Engineer: How does a nanobody grip a surface where exposed aromatic rings lie among acidic loops? That is the problem at this site on the Arabidopsis thaliana mitotic checkpoint protein BUB3.3.

The target sequence is: MSGDRLEFENPIEDAVSRLRFSPQSNNLLVASWDSYLRLYDVESSSLSLELNSQAALLDCCFENESTSFTSGSDGFIRRYDLNAGTVDTIGRHDDISTSIVYSYEKGEVISTGFDEKIKFWDTRQRESLVFSTDAGGAVGCVTVSGNNLVVCVDASMHIYDLRNLDEAFQSYASQVEVPIRCITSVPYSRGYAVGSVDGRVAVDFPNTSCSSEIKYSFRCHPKSRNGRLDGVCINAIEFSPCGSGTFVTGDNEGYVISWNAKSRRRLNELPRYSNSIASLAFDHTGELLAIASSHTYQDAKEKEEAPQVFIHRL

The starting nanobody is: QVQLQESGGGLVQPGGSLRLSCAASGFTFSSFAMSWVRQAPGEGREWVSSISWSGGSTYYADSVKGRFTIARDNVKNTLYLLMDSLKSDDTAVYYCAKHKYGLPWSRFDYWGQGTQVTVSS

Predicted complex (target, then binder):
């Protein structure tokens, strides 16, 4: 296992669902099924706060250094004041809320859930819910980049223009042909990279006219060591924030592998972690990679050892 | 405290149907995902079906897909399993199970006593 293990005052007692670095600092959010949102200052190697709620947390995001949000198993969308150490509820989905992201372009929180809704929240307004639309199915994962919101439903990417939310989304079939498990935006283009439940990665460029932006796909592992023929679920995919084309994948066998999207080469593989890789996050500089070694409940054969979070220096 | 009581099991011919019920009490039923799990003689427990707290999302094991229907009534605090086209392989004790965190794929924290379903000619 590679990197420095983070220590918490209250040990993480169930799955880590999401790691997020601040876009402005080395503050790290850790969302867990144990209902705690944890804020860790990686620079000082210290836990800043732990805030409890009443549900398993499934995703989190920063608005800024003092405000963050979570989505949870009870459908509630919660806002956290990171300075005051308080939490309140701003609204709810009618089923499990699986993903939450912040759009700096709109100044709004965007959440998705098993109620097949995409909900938009603006906490600057008295009524936080400002828009709701259909996702066209149960949402598996989400990314936002500039004025584009991408919502994954099965093997399709549903692309919304945040400037024209009254218009229908554009649907693009992914090359992986199986459910998309994770998605991230390509930082130097209008492309997207997806990881599938069967161990494939696809890099795609919807609506591109650039001839050098050619879509491709590949398997992260040619064969599973445990005898499975369909590969190993890719739980996390993240690009380094620099323009080098480096991205990382984390899978259900505990492998963290780095790749270069421009050269299409496998760069490095970290020593295998004891649990599945549930989440990955780069800090805003690309010098640090946060790694959650945690069960994900997606495979009955998954190990359920104590969840751990590591900081790997690049 | 938390109580889950299954009923509706019995002896049925292959191709027949049964409806299982699970009466829940001692917790806020409408806040939790629920599941059916079965155990055949000499076997481990096998997950059968799950339902989200709202009832909006349902999940089935491949072995029962298209034949079984999970449902819940959040007013009556009751979980159901409608079993059609029963096969001898469906013979098992069927348990109602409550999820710990309200997630349909999370750990179970409470189980019922089970109800026997026997599919036999």
């Amino acid at each position: 296992m590679s990197g420095d293990r983070l220590e918490f005052e209250n040990p993480i007692e169930d799955a880590v669902s999401r790691l997020r670095f601040s876009p402005q600092s080395n503050n790290l959010l850790v969302a867990s099924w144990d209902s705690y949102l944890r804020l860790y200052d990686v620079e000082s190697s210290s836990l800043s706060l732990e805030l409890n709620s009443q549900a398993a947390l499934l995703d989190c995001c920063f608005e800024n250094e003092s405000t963050s949000f979570t989505s949870g198993s009870d459908g509630f969308i919660r806002r956290y004041d990171l300075n005051a150490g308080t939490v309140d509820t701003i609204g709810r989905h009618d089923d499990i809320s699986t993903s939450i992201v912040y759009s700096y372009e709109k100044g709004e929180v965007i959440s998705t859930g098993f109620d097949e809704k995409i909900k938009f929240w603006d906490t600057r307004q008295r009524e936080s819910l400002v828009f709701s639309t259909d996702a066209g199915g149960a949402v598996g994962c989400v990314t936002v980049s500039g004025n584009n919101l991408v919502v994954c439903v099965d093997a399709s990417m549903h692309i919304y223009d945040l400037r024209n939310l009254d218009e229908a989304f554009q649907s693009y079939a992914s090359q992986v042909e199986v459910p998309i498990r994770c998605i991230t935006s390509v930082p130097y283009s209008r492309g997207y990279a997806v990881g599938s439940v069967d161990g494939r990665v696809a890099v795609d460029f919807p609506n591109t006219s650039c001839s050098s932006e050619i879509k491709y796909s590949f398997r992260c592992h040619p064969k599973s060591r445990n005898g499975r023929l369909d590969g190993v679920c890719i739980n996390a995919i993240e690009f380094s924030p620099c323009g080098s084309g480096t991205f990382v994948t984390g899978d259900n066998e505990g492998y963290v592998i780095s790749w270069n999207a421009k050269s299409r080469r496998r760069l490095n593989e970290l020593p295998r972690y004891s649990n599945s890789i549930a989440s990955l996050a780069f800090d805003h500089t690309g010098e640090l990679l946060a790694i959650a070694s945690s069960h994900t409940y997606q495979d009955a054969k998954e190990k359920e050892e104590a969840p751990q979070v590591f900081i790997h220096r690049l | 405290q938390v109580q889950l009581q299954e009923s509706g099991g019995g002896l049925v011919q292959p191709g027949g149907s049964l409806r299982l019920s699970c009466a829940a009490s001692g917790f806020t039923f409408s806040s939790f995902a629920m599941s059916w799990v079965r155990q055949a003689p000499g076997e481990g427990r096998e997950w059968v079906s799950s339902i989200s707290w709202s009832g909006g999302s349902t999940y089935y094991a491949d072995s029962v897909k298209g034949r079984f229907t999970i449902a819940r009534d959040n007013v009556k605090n009751t979980l159901y399993l409608l079993m059609d086209s029963l096969k001898s392989d469906d013979t098992a004790v069927y348990y109602c199970a409550k999820h710990k965190y309200g997630l349909p794929w999370s750990r179970f924290d409470y189980w019922g006593q089970g109800t026997q379903v026997t599919v036999s000619s």

Analyst: Everything said here about structure and binding comes from computed predictions, not measurements. Numbering is sequential along each chain. Initially, CDR2 serines hydrogen-bond to target D95, while CDR3 gathers around target W33. Each design modifies the incumbent, the best binder so far, and is judged against it.

Engineer: What does F32→Y + K100→R do?

Analyst: The predicted effect is slightly positive, making this the incumbent. In CDR3, R100 forms a salt bridge to target D14, where lysine had no stable partner. CDR1 position 32 makes no lasting contact either way. The bridge may help, but neither change is tested alone.

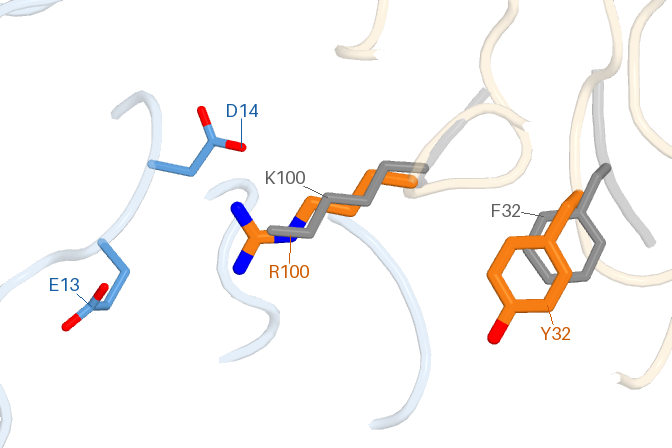
K100→R + F32→Y near target E13 and D14, with old side chains gray, new ones orange and target residues blue. The close-ups each come from a single predicted structure, whose polar contacts are dashed; the discussion ignores those that don't recur across predictions.

Engineer: And Y59→L + R100→H + Y101→V?

Analyst: This design is far less likely to bind, by the model, and is dropped. In the incumbent, CDR2's Y59 grazes target F114, while CDR3's R100 and Y101 both engage target D14, with the Y101 ring against target W33 and A56. The replacements cannot be placed reliably, so losing those interactions is only a plausible explanation.

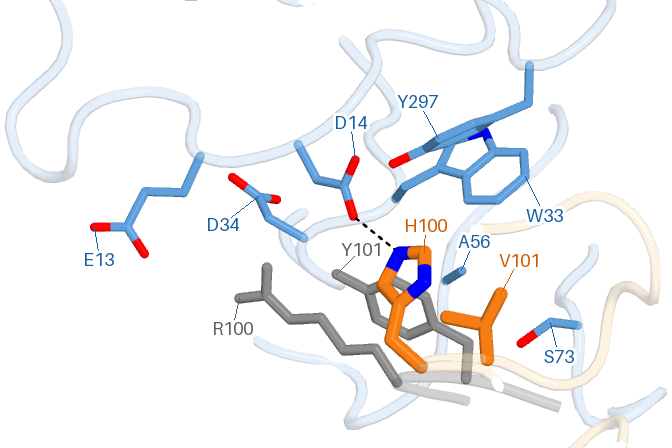
Y101→V + R100→H, with target D14, W33 and A56.

Engineer: What about W53→K + S54→Y + W105→I?

Analyst: The predicted effect is strongly negative, so the incumbent stays. Its CDR2 residue W53 lies across target D74, R92, D94 and D95, S54 hydrogen-bonds to that same D95, and CDR3's W105 meets target F114. No trustworthy arrangement emerges for the new design. Removing broad rings while enlarging a small polar residue may spoil the fit.

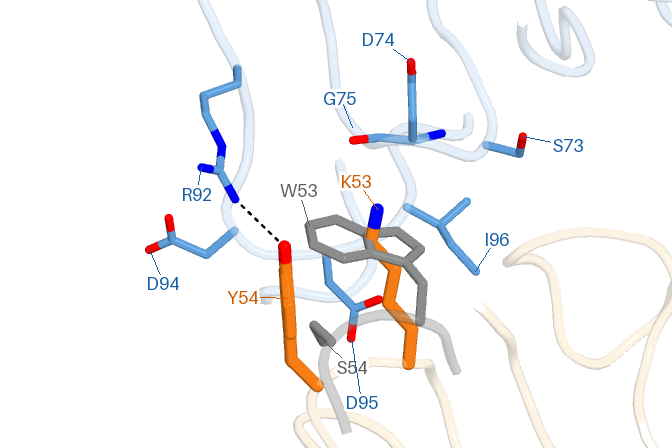
W53→K + S54→Y, with target D74, R92, D94 and D95.

Engineer: How does Y59→F + L103→M + S106→A fare?

Analyst: By the model, it is far more likely to bind, and it becomes the incumbent. Lacking the hydroxyl, F59 settles against target F114. In CDR3, M103 keeps target W33 and I96 but trades L58 and S73 for A56, while A106 only brushes the W33 that serine leaned on. Binder W105 gains a backbone hydrogen bond with target Q298. Better nonpolar fit is a reasonable inference for the combination.

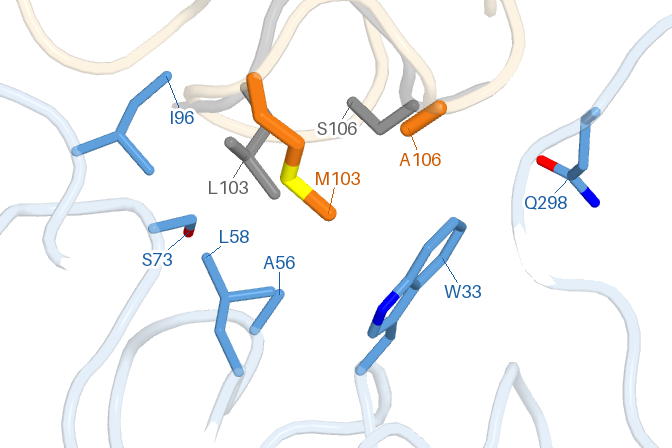
L103→M + S106→A, with target W33, A56, I96 and Q298.

Engineer: What happens with R100→K + M103→I?

Analyst: The predicted effect is negative, and neither change is kept. K100 preserves the bridge to target D14. Branched I103 stays on target W33 but swaps A56 and I96 for L58 and S73. Binder S57 also loses its hydrogen bonds to target D95, although other bonds form, so the cause is uncertain.

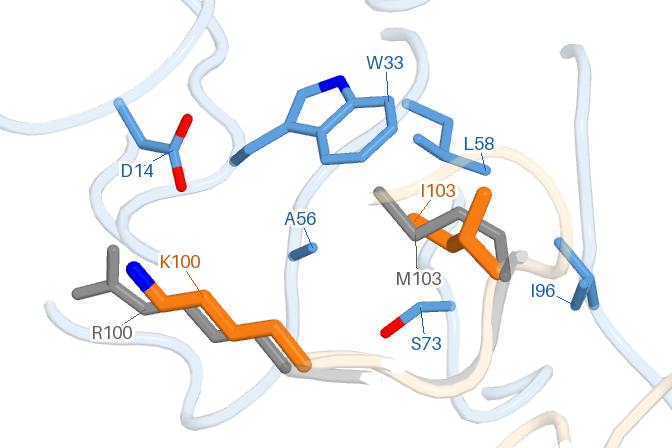
M103→I + R100→K, with target D14, W33, L58 and I96.

Engineer: And F59→W + R100→K + M103→I?

Analyst: Binding is again less likely in the model, so the incumbent holds. W59 meets target F114 as phenylalanine does, and positions 100 and 103 behave as in the previous design. The larger ring does not rescue that pair.

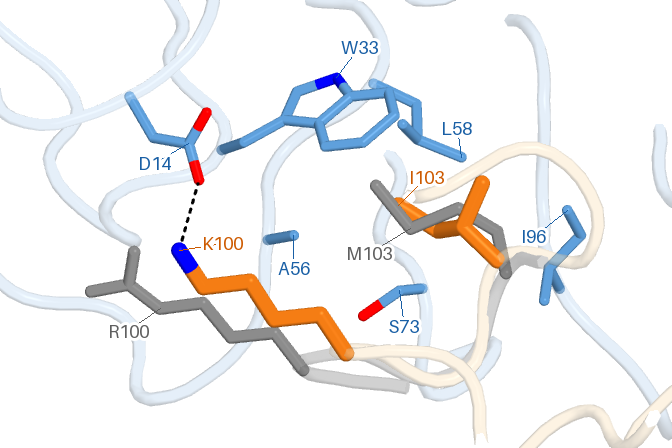
M103→I + R100→K, with target D14, W33, A56 and S73.

Engineer: What comes of G56→K + R107→K?

Analyst: The predicted effect is about neutral, leaving the incumbent in place. In CDR2, glycine only skims target D95, whereas K56 forms a salt bridge with target D94 and touches D115. In CDR3, position 107 moves from target Q298 to Y297 and a bridge with E304. Lost bonds between binder S57 and target D95 may offset these charge pairs.

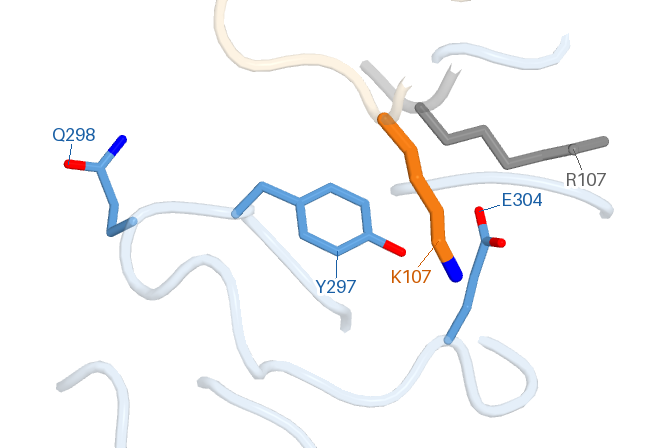
R107→K, with target Y297, Q298 and E304.

Engineer: How about S31→D + R100→K?

Analyst: It is about as likely to bind, by the model, and is not adopted. CDR1 position 31 has no persistent contact before or after, and lysine reaches target D14 just as arginine does.

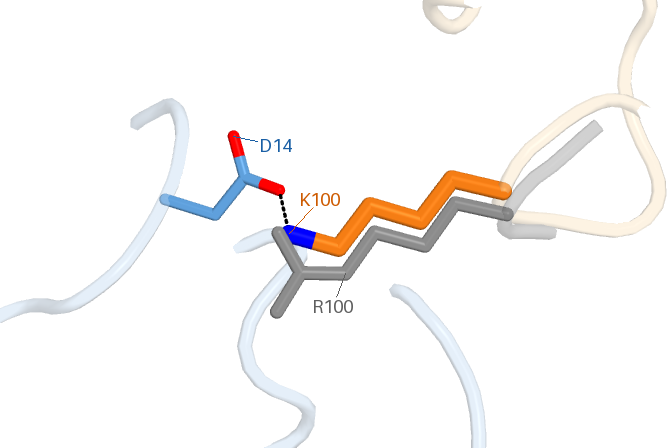
R100→K, with target D14.

Engineer: What does G56→K + M103→I do?

Analyst: The predicted effect is positive, and both changes enter the incumbent. K56 lies along the target's acidic D115 and E116, while I103 touches target W33 and S73, giving up A56 and I96. The backbones of binder W53 and S54 take over from S57 in bonding to target D95. Binder R100 now engages target Y297 and E304. Neither change brought a gain with its earlier partners, which suggests that context matters.

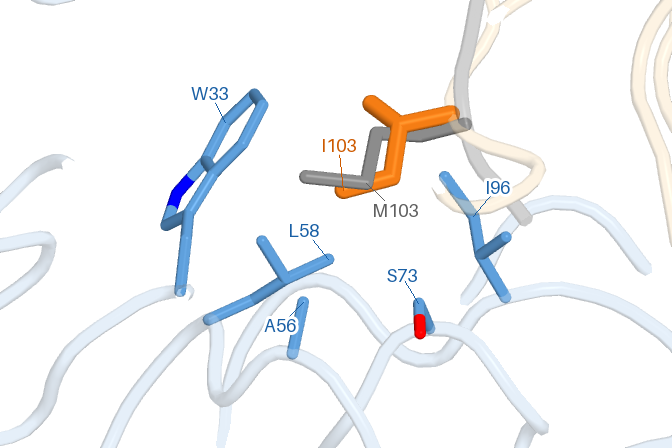
M103→I, with target W33, A56, S73 and I96.

Engineer: And W105→M alone?

Analyst: Predicted binding is essentially unchanged, so tryptophan stays. Its ring spans target W33, I96, F114 and Y297. Methionine retains W33 and makes a backbone hydrogen bond with target Q298, while binder I103 picks up target L58 and I96. A flexible nonpolar side chain apparently suffices when its neighbors adjust.

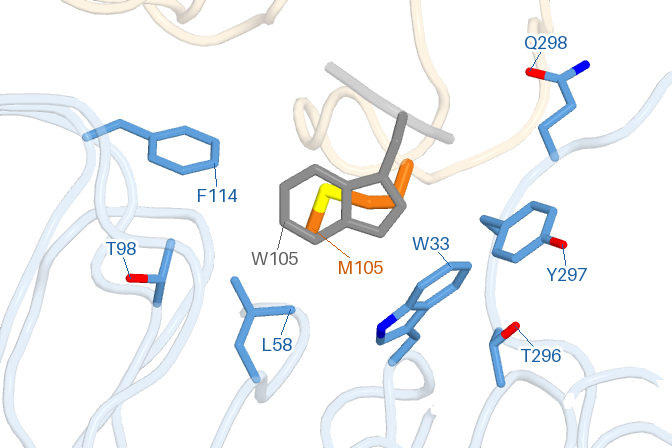
W105→M, with target W33, F114, Y297 and Q298.

Engineer: What about I103→D + W105→I?

Analyst: The model makes this design far less likely to bind, and it is set aside. D103 puts a carboxylate against target W33 and I96, where shedding water is probably costly. I105 keeps target W33 and Y297 but misses I96 and F114. Either change could contribute.

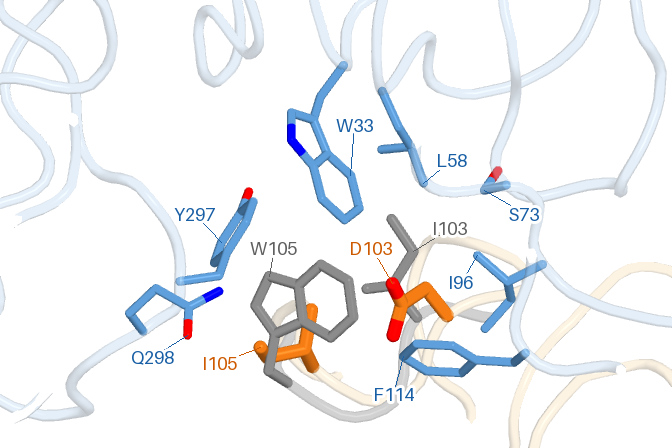
W105→I + I103→D, with target W33, I96, F114 and Y297.

Engineer: How does S54→T + S57→T + R100→K fare?

Analyst: Its predicted effect is strongly negative, and the incumbent stands. In CDR2, T54 still bonds to target D95 but loses the backbone-mediated bonds with D94 and D95, while T57 retains serine's contacts with target F114. Position 100 leaves target Y297 and E304 for D14. Binder W53 loses target S73 and D74, hinting that the added methyl groups disturb a closely fitted loop.

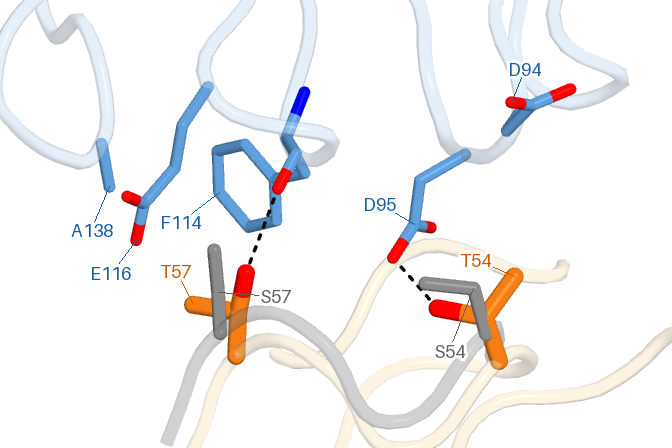
S54→T + S57→T, with target D94, D95 and F114.

Engineer: And S57→V + R100→K + Y110→V?

Analyst: Binding becomes less likely, by the model, so nothing carries forward. Valine touches target F114 but lacks serine's hydroxyl for bonding to its backbone. K100 again turns to target D14, and CDR3 position 110 has no stable contact either way. The lost polar interactions may explain the decline.

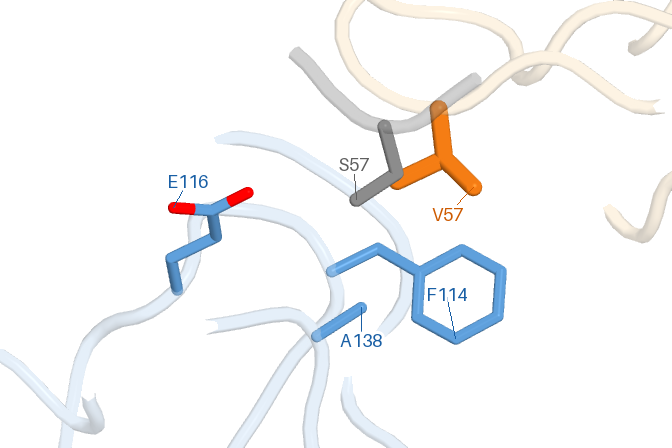
S57→V, with target F114, E116 and A138.

Engineer: What comes of S57→T + R100→K + A106→M?

Analyst: The predicted effect is slightly negative, and the incumbent remains. T57 keeps the bond to target F114 and adds contact with A138. K100 shifts to target D14, and M106 exchanges target W33 for a backbone bond with Y297. Binder W53 and S54 lose hydrogen bonds, perhaps outweighing the additions.

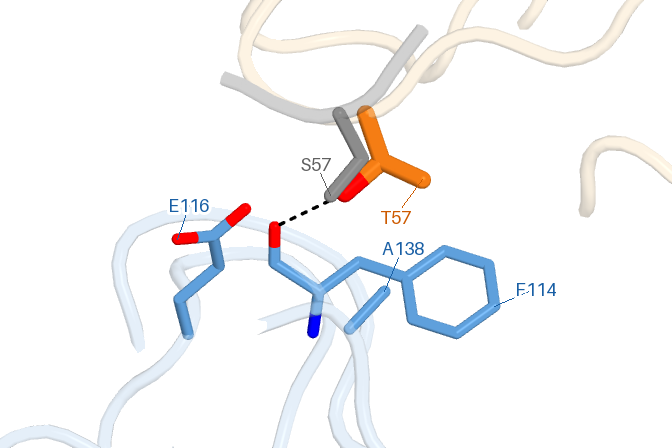
S57→T, with target F114, E116 and A138.

Engineer: Which design is best overall?

Analyst: It carries F32→Y + G56→K + Y59→F + K100→R + L103→I + S106→A and is predicted to be far more likely to bind than the start.

Its sequence is: QVQLQESGGGLVQPGGSLRLSCAASGFTFSSYAMSWVRQAPGEGREWVSSISWSGKSTFYADSVKGRFTIARDNVKNTLYLLMDSLKSDDTAVYYCAKHRYGIPWARFDYWGQGTQVTVSS

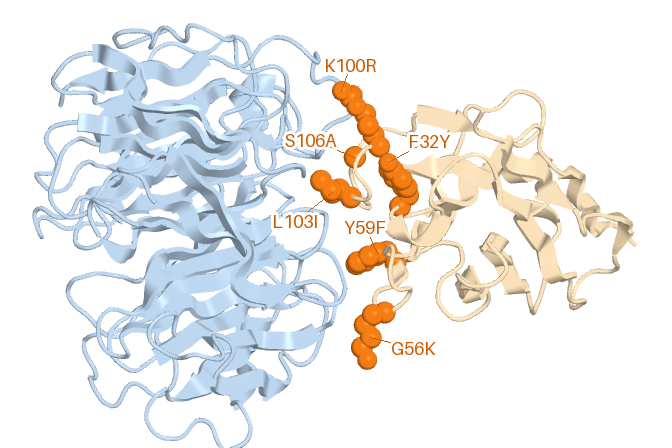
The whole final complex, with the target pale blue, the binder pale orange and side chains that differ from the start as orange spheres.

Engineer: So what does this target want from a binder?

Analyst: The predictions favor a CDR2 with W53 and small serines at 52 and 54 around target D95, plus a hydroxyl at 57 and phenylalanine at 59 against target F114. Binder K56 suits the nearby acidic residues when paired with I103.

In CDR3, they favor Y101, nonpolar residues at 103 and 105, and small A106 around target W33. Position 105 accepts tryptophan or methionine, and binder R100 and R107 supply positive charge toward target E304.

They argue against charge at 103, extra bulk at 54, and removing the rings at 53 or 101, though each warning comes from combined changes.